# Substitutions in a minibinder against a Bacillales zinc-finger protein

A helical lysine, with a charged tip and a long aliphatic stem, stood out beside a patch of methionine, isoleucine and leucine on the target, a zinc-finger-containing protein from Bacillales.

Target: MRKERQIHCQGESFWEGYDLNCPYCHRPTQFLTSLEYYGRDFGANVYACIPCGASVGTHRRSKRPLGTMANAELRGLRKQAHNLFDPLWKNKLMGRTAAYTILRKMMGLSKEQAHIGMFNKGQCLVLIEILSRYWNSPNTTNHAKGDTNNV

Starting minibinder: KKKKKLKAALEEFAKELEGKDSPKVQKFLENFEEYRYKFYYFFEDDDDYVTLAQLRFVAHIFFGL

Here is the predicted structure of the unmutated complex.
Amino acid sequence: MRKERQIHCQGESFWEGYDLNCPYCHRPTQFLTSLEYYGRDFGANVYACIPCGASVGTHRRSKRPLGTMANAELRGLRKQAHNLFDPLWKNKLMGRTAAYTILRKMMGLSKEQAHIGMFNKGQCLVLIEILSRYWNSPNTTNHAKGDTNNV
Amino acid sequence: KKKKKLKAALEEFAKELEGKDSPKVQKFLENFEEYRYKFYYFFEDDDDYVTLAQLRFVAHIFFGL
Repeated sequence: MRKERQIHCQGESFWEGYDLNCPYCHRPTQFLTSLEYYGRDFGANVYACIPCGASVGTHRRSKRPLGTMANAELRGLRKQAHNLFDPLWKNKLMGRTAAYTILRKMMGLSKEQAHIGMFNKGQCLVLIEILSRYWNSPNTTNHAKGDTNNV
Repeated sequence: KKKKKLKAALEEFAKELEGKDSPKVQKFLENFEEYRYKFYYFFEDDDDYVTLAQLRFVAHIFFGL
């Protein structure tokens, strides 16, 4: 907080959200609607640090962030991790609860920490490496799942 | 999708591995009951129903099978 000069109440809507600081530059973030940030309104909001290109979305009609702020690189890694992990339960290889139990134990995390939206770069890279190896393994258990694209 | 009790799923998985020339596979087959309890950690209950896909995932990632 800049005690003497910056009182952030002068027309900024940031005060109505969580006080999130950018994990890259450590300055306060802006709280923006999806219309303001993306040019389209889909009922969610965004905490953004424009100079760093870091952001995190919120739950619909909420100021609660979905996870931790991420720059473009980390957002891409989290997306890649999701694309490798989510099919374990979305394609019915296992139940969702079972998949998240395995994620916890694979990563050495608590239940509250086992959220890819909370992962740092190192955690994403580890998960991506493990799951890429699994999906590309010659002895993969998934060959019995010839139903991967029946949708 | 075809769920089985953990023990039955492990028995079917063991049959898939028979004849493979791997020290890890050989150790698993020779110590099947000990491994069944190690798999138990990942599935929370021996009476829980699991799929072979789920079991193969755990076997590969955590046990090198």

Every binding verdict here came from a prediction, as did every structure; nothing was measured.

Binder positions ran to 65, so all higher numbers below belong to the target. Initially, the binder's fourth helix lay across the hydrophobic patch, while Tyr41 and Phe42 on its third helix leaned on that lysine, Lys105. Each variant was built on the running best.

## F57E

With F57E, predicted affinity for the target decreased. Phe57, on the fourth helix, had nestled among the target's Leu88, Met94, Ile102, Met106, Leu131 and Tyr134. The variant could not be placed reliably, probably because burying a carboxylate in that pocket was costly. The starting design stayed.

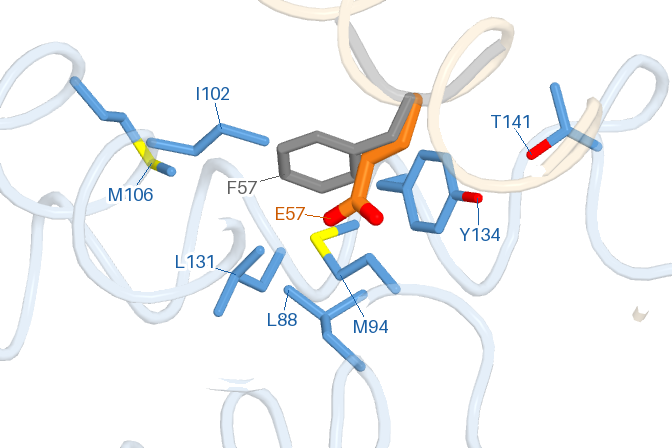
F57E overlaid on the earlier pose, with the old side chain gray, the new one orange, and target residues including Leu88, Met94 and Tyr134 blue. Dashes in these pictures mark polar contacts in a single prediction; some don't hold up in repeat predictions, and the text doesn't count them.

## F57N/V58W

For the F57N/V58W variant, modelled binding deteriorated, and it was dropped. No dependable pose emerged. Polar asparagine presumably suited the pocket poorly, though tryptophan may also have crowded the target's Ile102, where Val58 had rested.

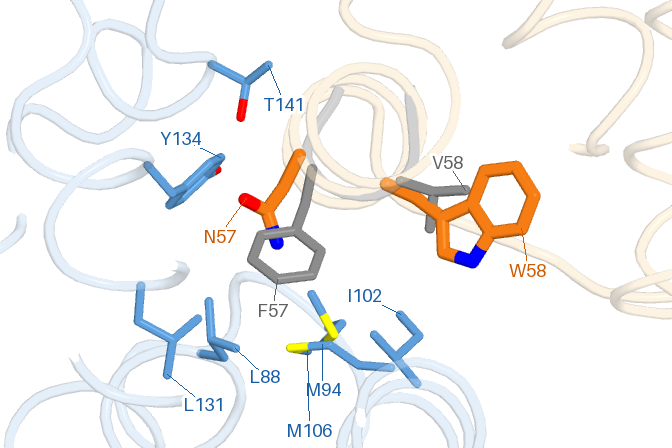
F57N/V58W overlaid on the earlier pose, near target Met94, Ile102 and Met106.

## I61T

Next came I61T, and predicted affinity improved. Ile61, on the fourth helix, had packed against the target's Ile130, whereas threonine only grazed Ile130 and Tyr134. The binder shifted, gaining a hydrogen bond from Tyr41 to the Lys105 backbone and losing one from Thr51 to the Leu93 backbone. The smaller side chain may have allowed better seating. This became the running best.

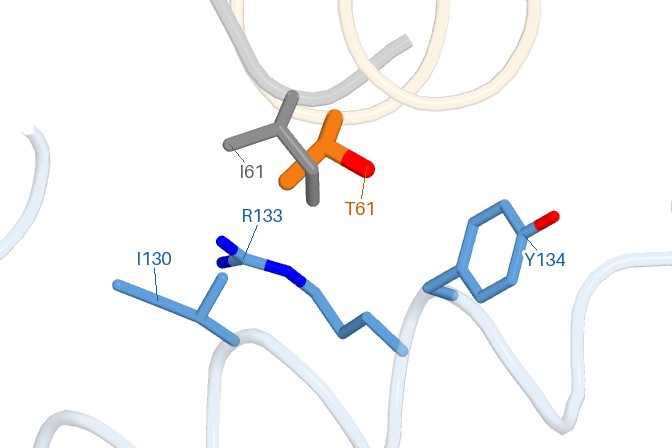
I61T beside target Ile130, Arg133 and Tyr134.

## K1M/Y41V/Q54E

With K1M/Y41V/Q54E in place, binding was expected to be severely compromised, and the set was discarded. No credible pose remained. Previously Tyr41 had held the target's Lys105, Gln54 had touched Met94, and Lys1 had lacked a steady partner. Losing the tyrosine was a plausible but unisolated cause.

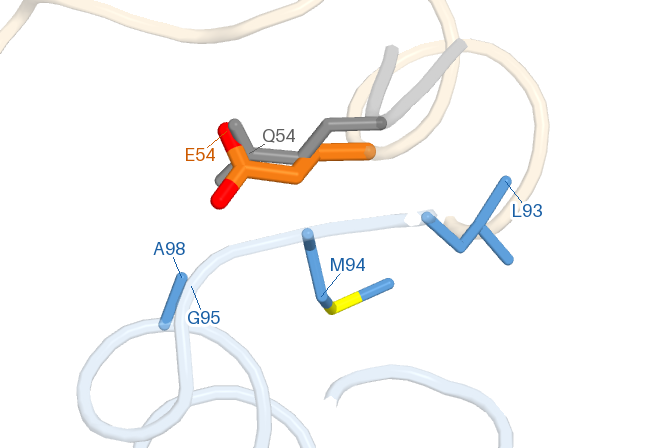
Q54E near target Leu93, Met94, Gly95 and Ala98.

## H60I

Put simply, H60I was predicted to leave the binder sticking about as before. On the fourth helix, His60 had touched the target's Tyr134 and Asn139 and hydrogen-bonded to Ser137. Isoleucine lay against Tyr134 and Ser137 in a shifted pose, perhaps trading polar contact evenly for packing. It was not adopted here.

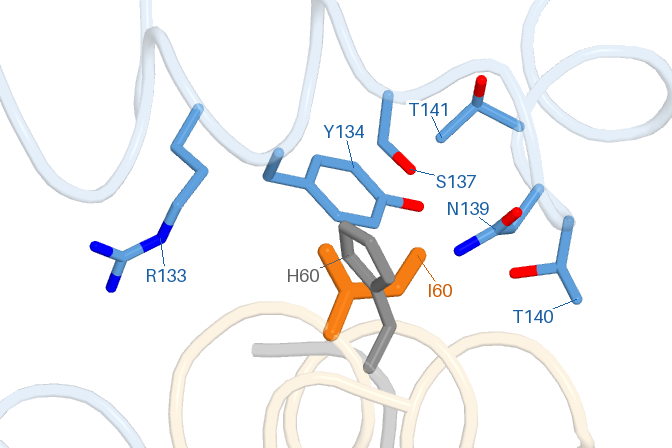
H60I beside target Tyr134, Ser137 and Asn139.

## L65I

With L65I, computed affinity stayed roughly level, and the running best stood. Neither side chain at the binder's C-terminus engaged the target steadily. The pose moved and Tyr49 and Thr51 gained hydrogen bonds to the target backbone, without evident benefit.

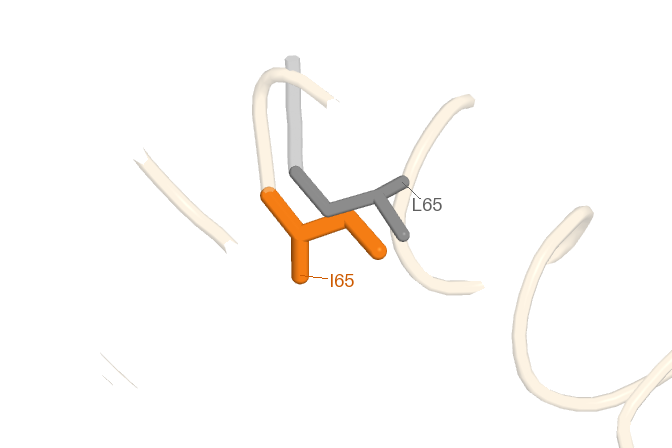
L65I, with no target residue near enough to draw.

## D46Q

For the D46Q variant, predicted binding deteriorated, so it was rejected. Asp46, in the loop before the fourth helix, had no steady partner, while glutamine brushed the target's Ala98 and neighbouring Asp45 gained a salt bridge to Arg104. These gains did not explain the decline.

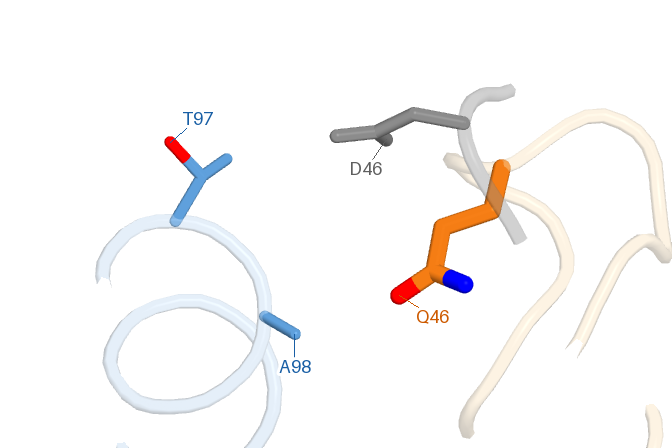
D46Q near target Thr97 and Ala98.

## K1M/F42Y/D46L/H60I

Next was K1M/F42Y/D46L/H60I, and modelled affinity improved. Leu46 packed against the target's Ala98 and Thr101, and in the shifted pose Asp45 paired with both Arg104 and Lys105. Tyr42 made only light contact, Ile60 gave up the Ser137 hydrogen bond, and Met1 had no steady partner. Leucine covering those small target side chains was an attractive explanation, though not one tested alone. All four were carried forward.

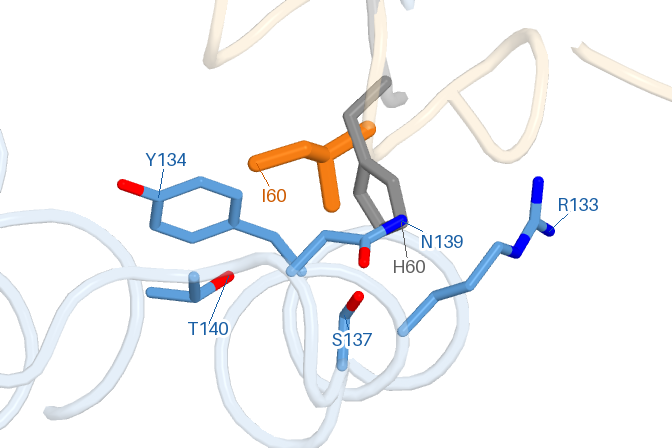
H60I among target Arg133, Tyr134, Ser137 and Asn139.

## K20R/D45E/Q54E

Once K20R/D45E/Q54E was made, binding was expected to improve. Glu45 kept both salt bridges and, being one methylene longer, also packed against the target's Lys105. Glu54 retained Met94, added Ala98 and hydrogen-bonded to the Gly95 backbone. Arg20 made no lasting contact. Either glutamate could have helped, and the trio joined the running best.

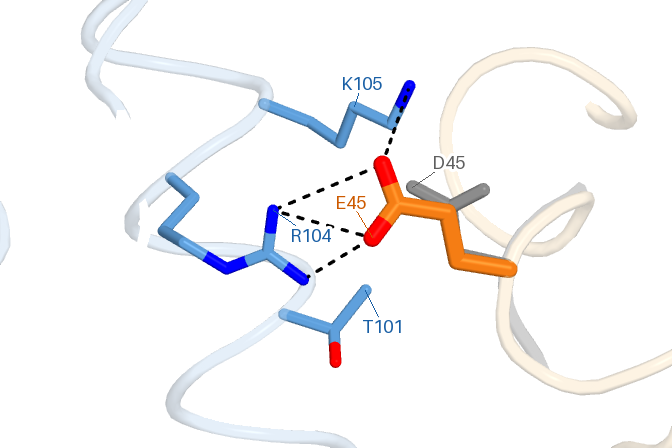
D45E beside target Thr101, Arg104 and Lys105.

## Y49G/F62M

In short, Y49G/F62M was predicted to make the binder stick more tightly, and both were kept. Met62 touched the target's Met106 and Ile130 just as phenylalanine had, and loop position 49 had no steady contact either way. Elsewhere, Tyr42 settled against Met106 and Phe43 against Ile102. A pliable methionine or a freer loop may have let the third helix fit more closely.

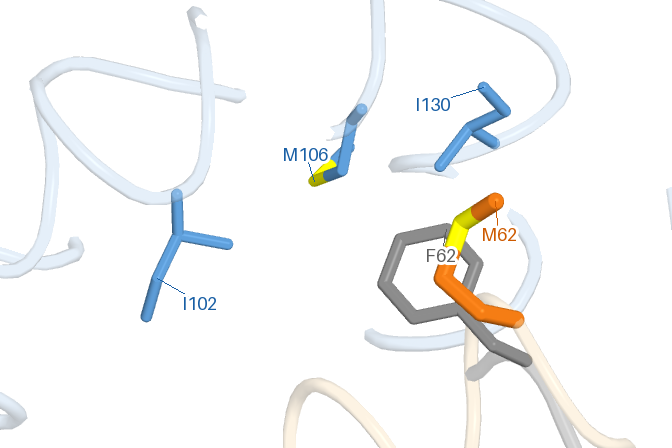
F62M near target Ile102, Met106 and Ile130.

## F43H/L46Q/E54Q/M62K

With F43H/L46Q/E54Q/M62K, predicted affinity fell sharply, and none was retained. His43 still met the target's Ile102, but Gln46 lost Thr101, Gln54 lost the Gly95 hydrogen bond, and Lys62 merely skimmed Met106. The Tyr41 hydrogen bond and Glu45 salt bridge to Lys105 also went. Making three hydrophobic contact residues polar probably contributed.

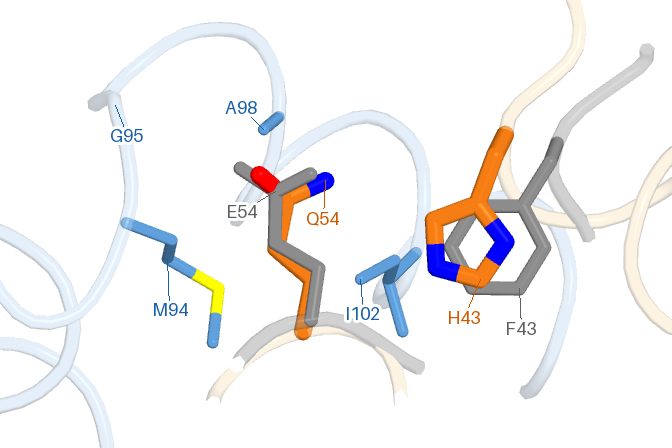
E54Q and F43H near target Met94, Gly95, Ala98 and Ile102.

## Y41E/Y42D

For the Y41E/Y42D variant, computed binding deteriorated greatly, and the tyrosines stayed. Their rings had covered the target's Lys105 and Met106, and without them no reliable pose was found. Acids can pair with a lysine's tip, but apparently could not replace aromatic packing along its stem.

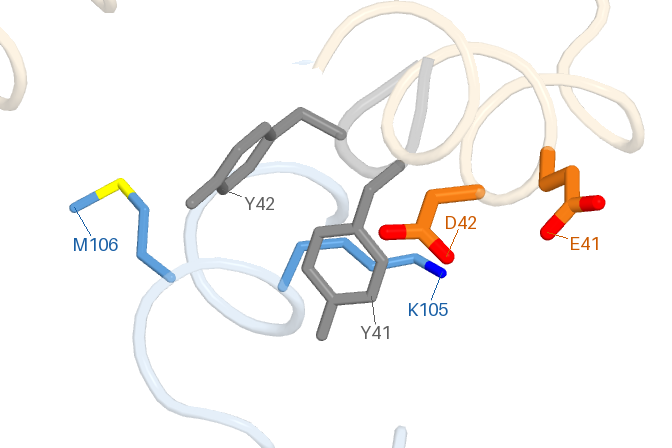
Y41E/Y42D overlaid on the earlier pose, beside target Lys105 and Met106.

## R20N/S22E/L46W/R56W

Then came R20N/S22E/L46W/R56W, and predicted affinity worsened. Trp46 added the target's Ile102, while Asn20, Glu22 and Trp56 all reached Asn139. However, the pose shifted, separating Phe43 from Ile102 and Glu54 from Ala98. The added bulk may have displaced more useful contacts, and the variant was set aside.

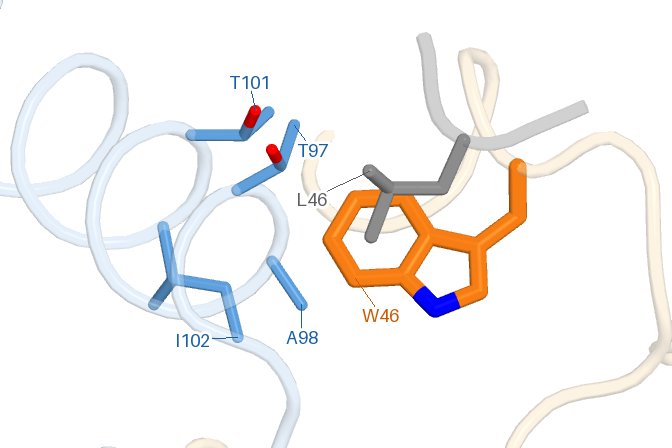
L46W among target Thr97, Ala98, Thr101 and Ile102.

## E54P/L65N

With E54P/L65N introduced, binding was expected to be badly compromised, so neither was kept. Pro54 held the target's Met94 but lost Ala98 and Gly95, and Phe57 slipped off Met94. Asn65 gained a backbone hydrogen bond to Asn139. Proline, rigid and lacking an amide hydrogen, may have distorted the fourth helix.

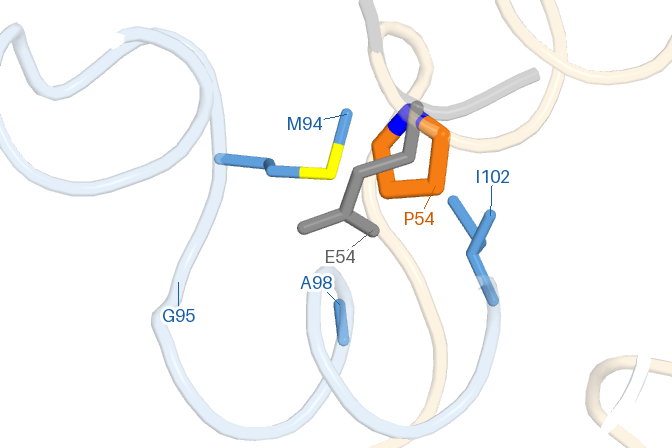
E54P beside target Met94, Gly95 and Ala98.

## R20K/Y42F/T61I

Simply put, R20K/Y42F/T61I was predicted to loosen the binder's hold, and these reversions were dropped. Lys20 brushed the target's Asn139, and Phe42 added Ile102. Thr61 had by now packed against Ile130 and Tyr134, with a backbone hydrogen bond to Arg133. Isoleucine kept only Ile130 and took up Met106, which Met62 lost. That fitted the earlier preference for threonine, though the other substitutions could have contributed.

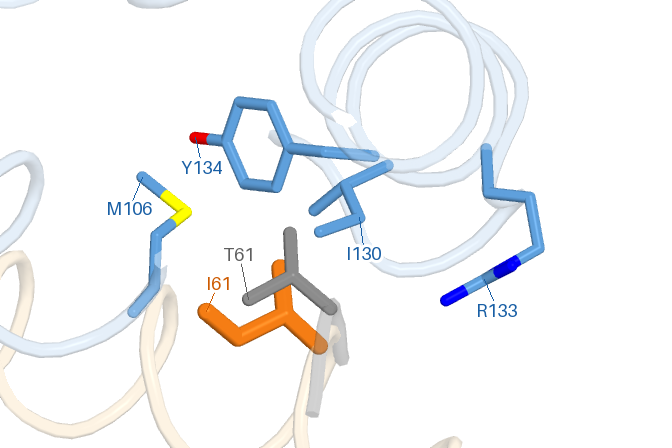
T61I among target Met106, Ile130, Arg133 and Tyr134.

## K24M/L46V

With K24M/L46V, modelled affinity decreased, leaving the running best in place. Position 24, on the second helix, had no steady target contact in either form. Val46 kept the target's Thr101 but lost Ala98, and Tyr41 lost its hydrogen bond. Valine was probably too short to span both residues.

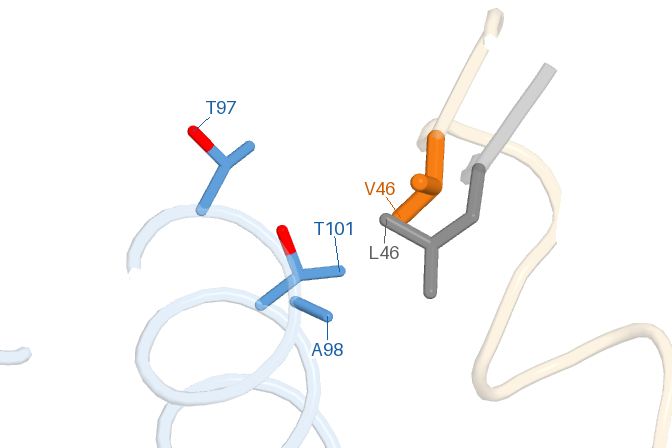
L46V near target Thr97, Ala98 and Thr101.

## E44M/F57L

For the E44M/F57L variant, predicted binding persisted about unchanged, and it was not adopted. Met44 gave up a salt bridge from the loop to the target's Lys105. In a shifted pose, Leu57 retained Ile102, Met106 and Tyr134 but missed Leu88, Met94 and Leu131. The pocket seemed to tolerate a smaller occupant that was still hydrophobic.

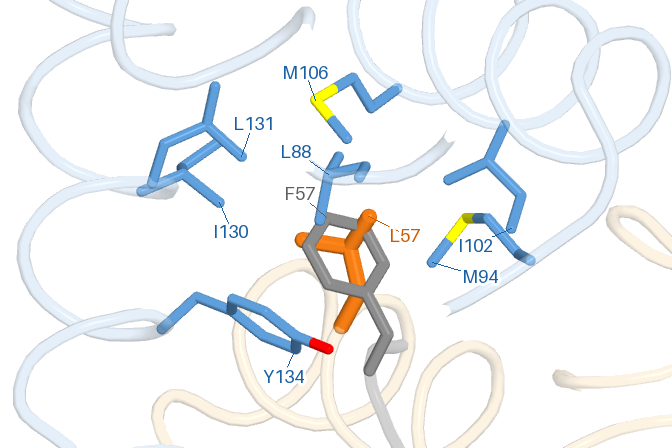
F57L with target residues including Leu88, Ile102, Met106 and Tyr134.

## K24Q/E54A

K24Q/E54A was tried, and computed affinity was roughly maintained, so the running best stood. Gln24 had no steady partner, and Ala54 kept only the target's Met94. As the pose shifted, Thr51 and Ala53 engaged Leu93, possibly compensating. The Gly95 hydrogen bond thus looked dispensable.

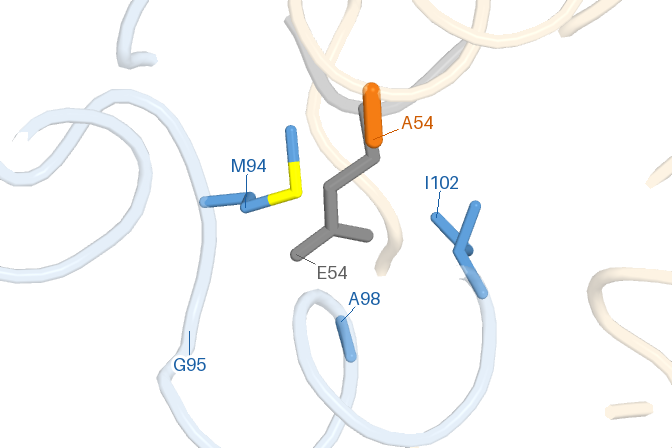
E54A near target Met94, Gly95 and Ala98.

## The overall best and what the target favored

The best design arose with Y49G/F62M and was predicted to bind far better than the start. Altogether it carried K1M/K20R/F42Y/D45E/D46L/Y49G/Q54E/H60I/I61T/F62M.

Final sequence: MKKKKLKAALEEFAKELEGRDSPKVQKFLENFEEYRYKFYYYFEELDDGVTLAELRFVAITMFGL

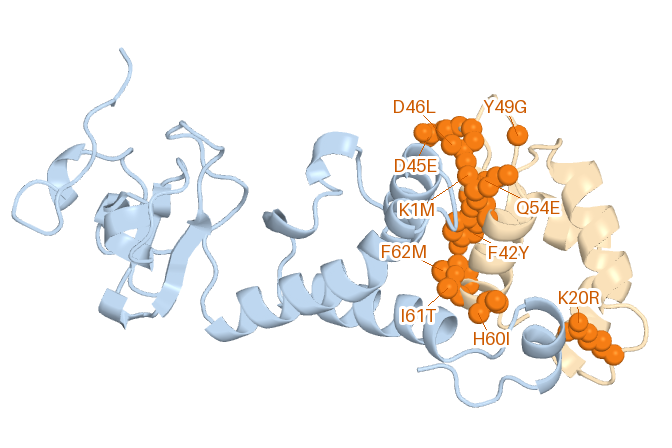
The final complex, with the target pale blue, the binder pale orange, and side chains differing from the start as orange spheres.

The predictions favored a hydrophobic anchor at binder position 57, phenylalanine or perhaps leucine, flanked by Val58 and Met62 against the target's Ile102, Met106 and Ile130. At 61 they preferred threonine to isoleucine, the only gain traced to a single substitution. Around the target's Lys105 and Arg104, they favored aromatics at 41 and 42 and an acid at 45, with leucine at 46 covering Ala98 and Thr101, although those lessons rested mostly on combined substitutions. Positions 44, 54 and 60 appeared more forgiving.

The predictions argued against polar residues at 57, acids replacing the aromatic pair, and glutamine at 46. With less certainty about individual blame, they also disfavored valine or tryptophan at 46, lysine at 62 and proline at 54.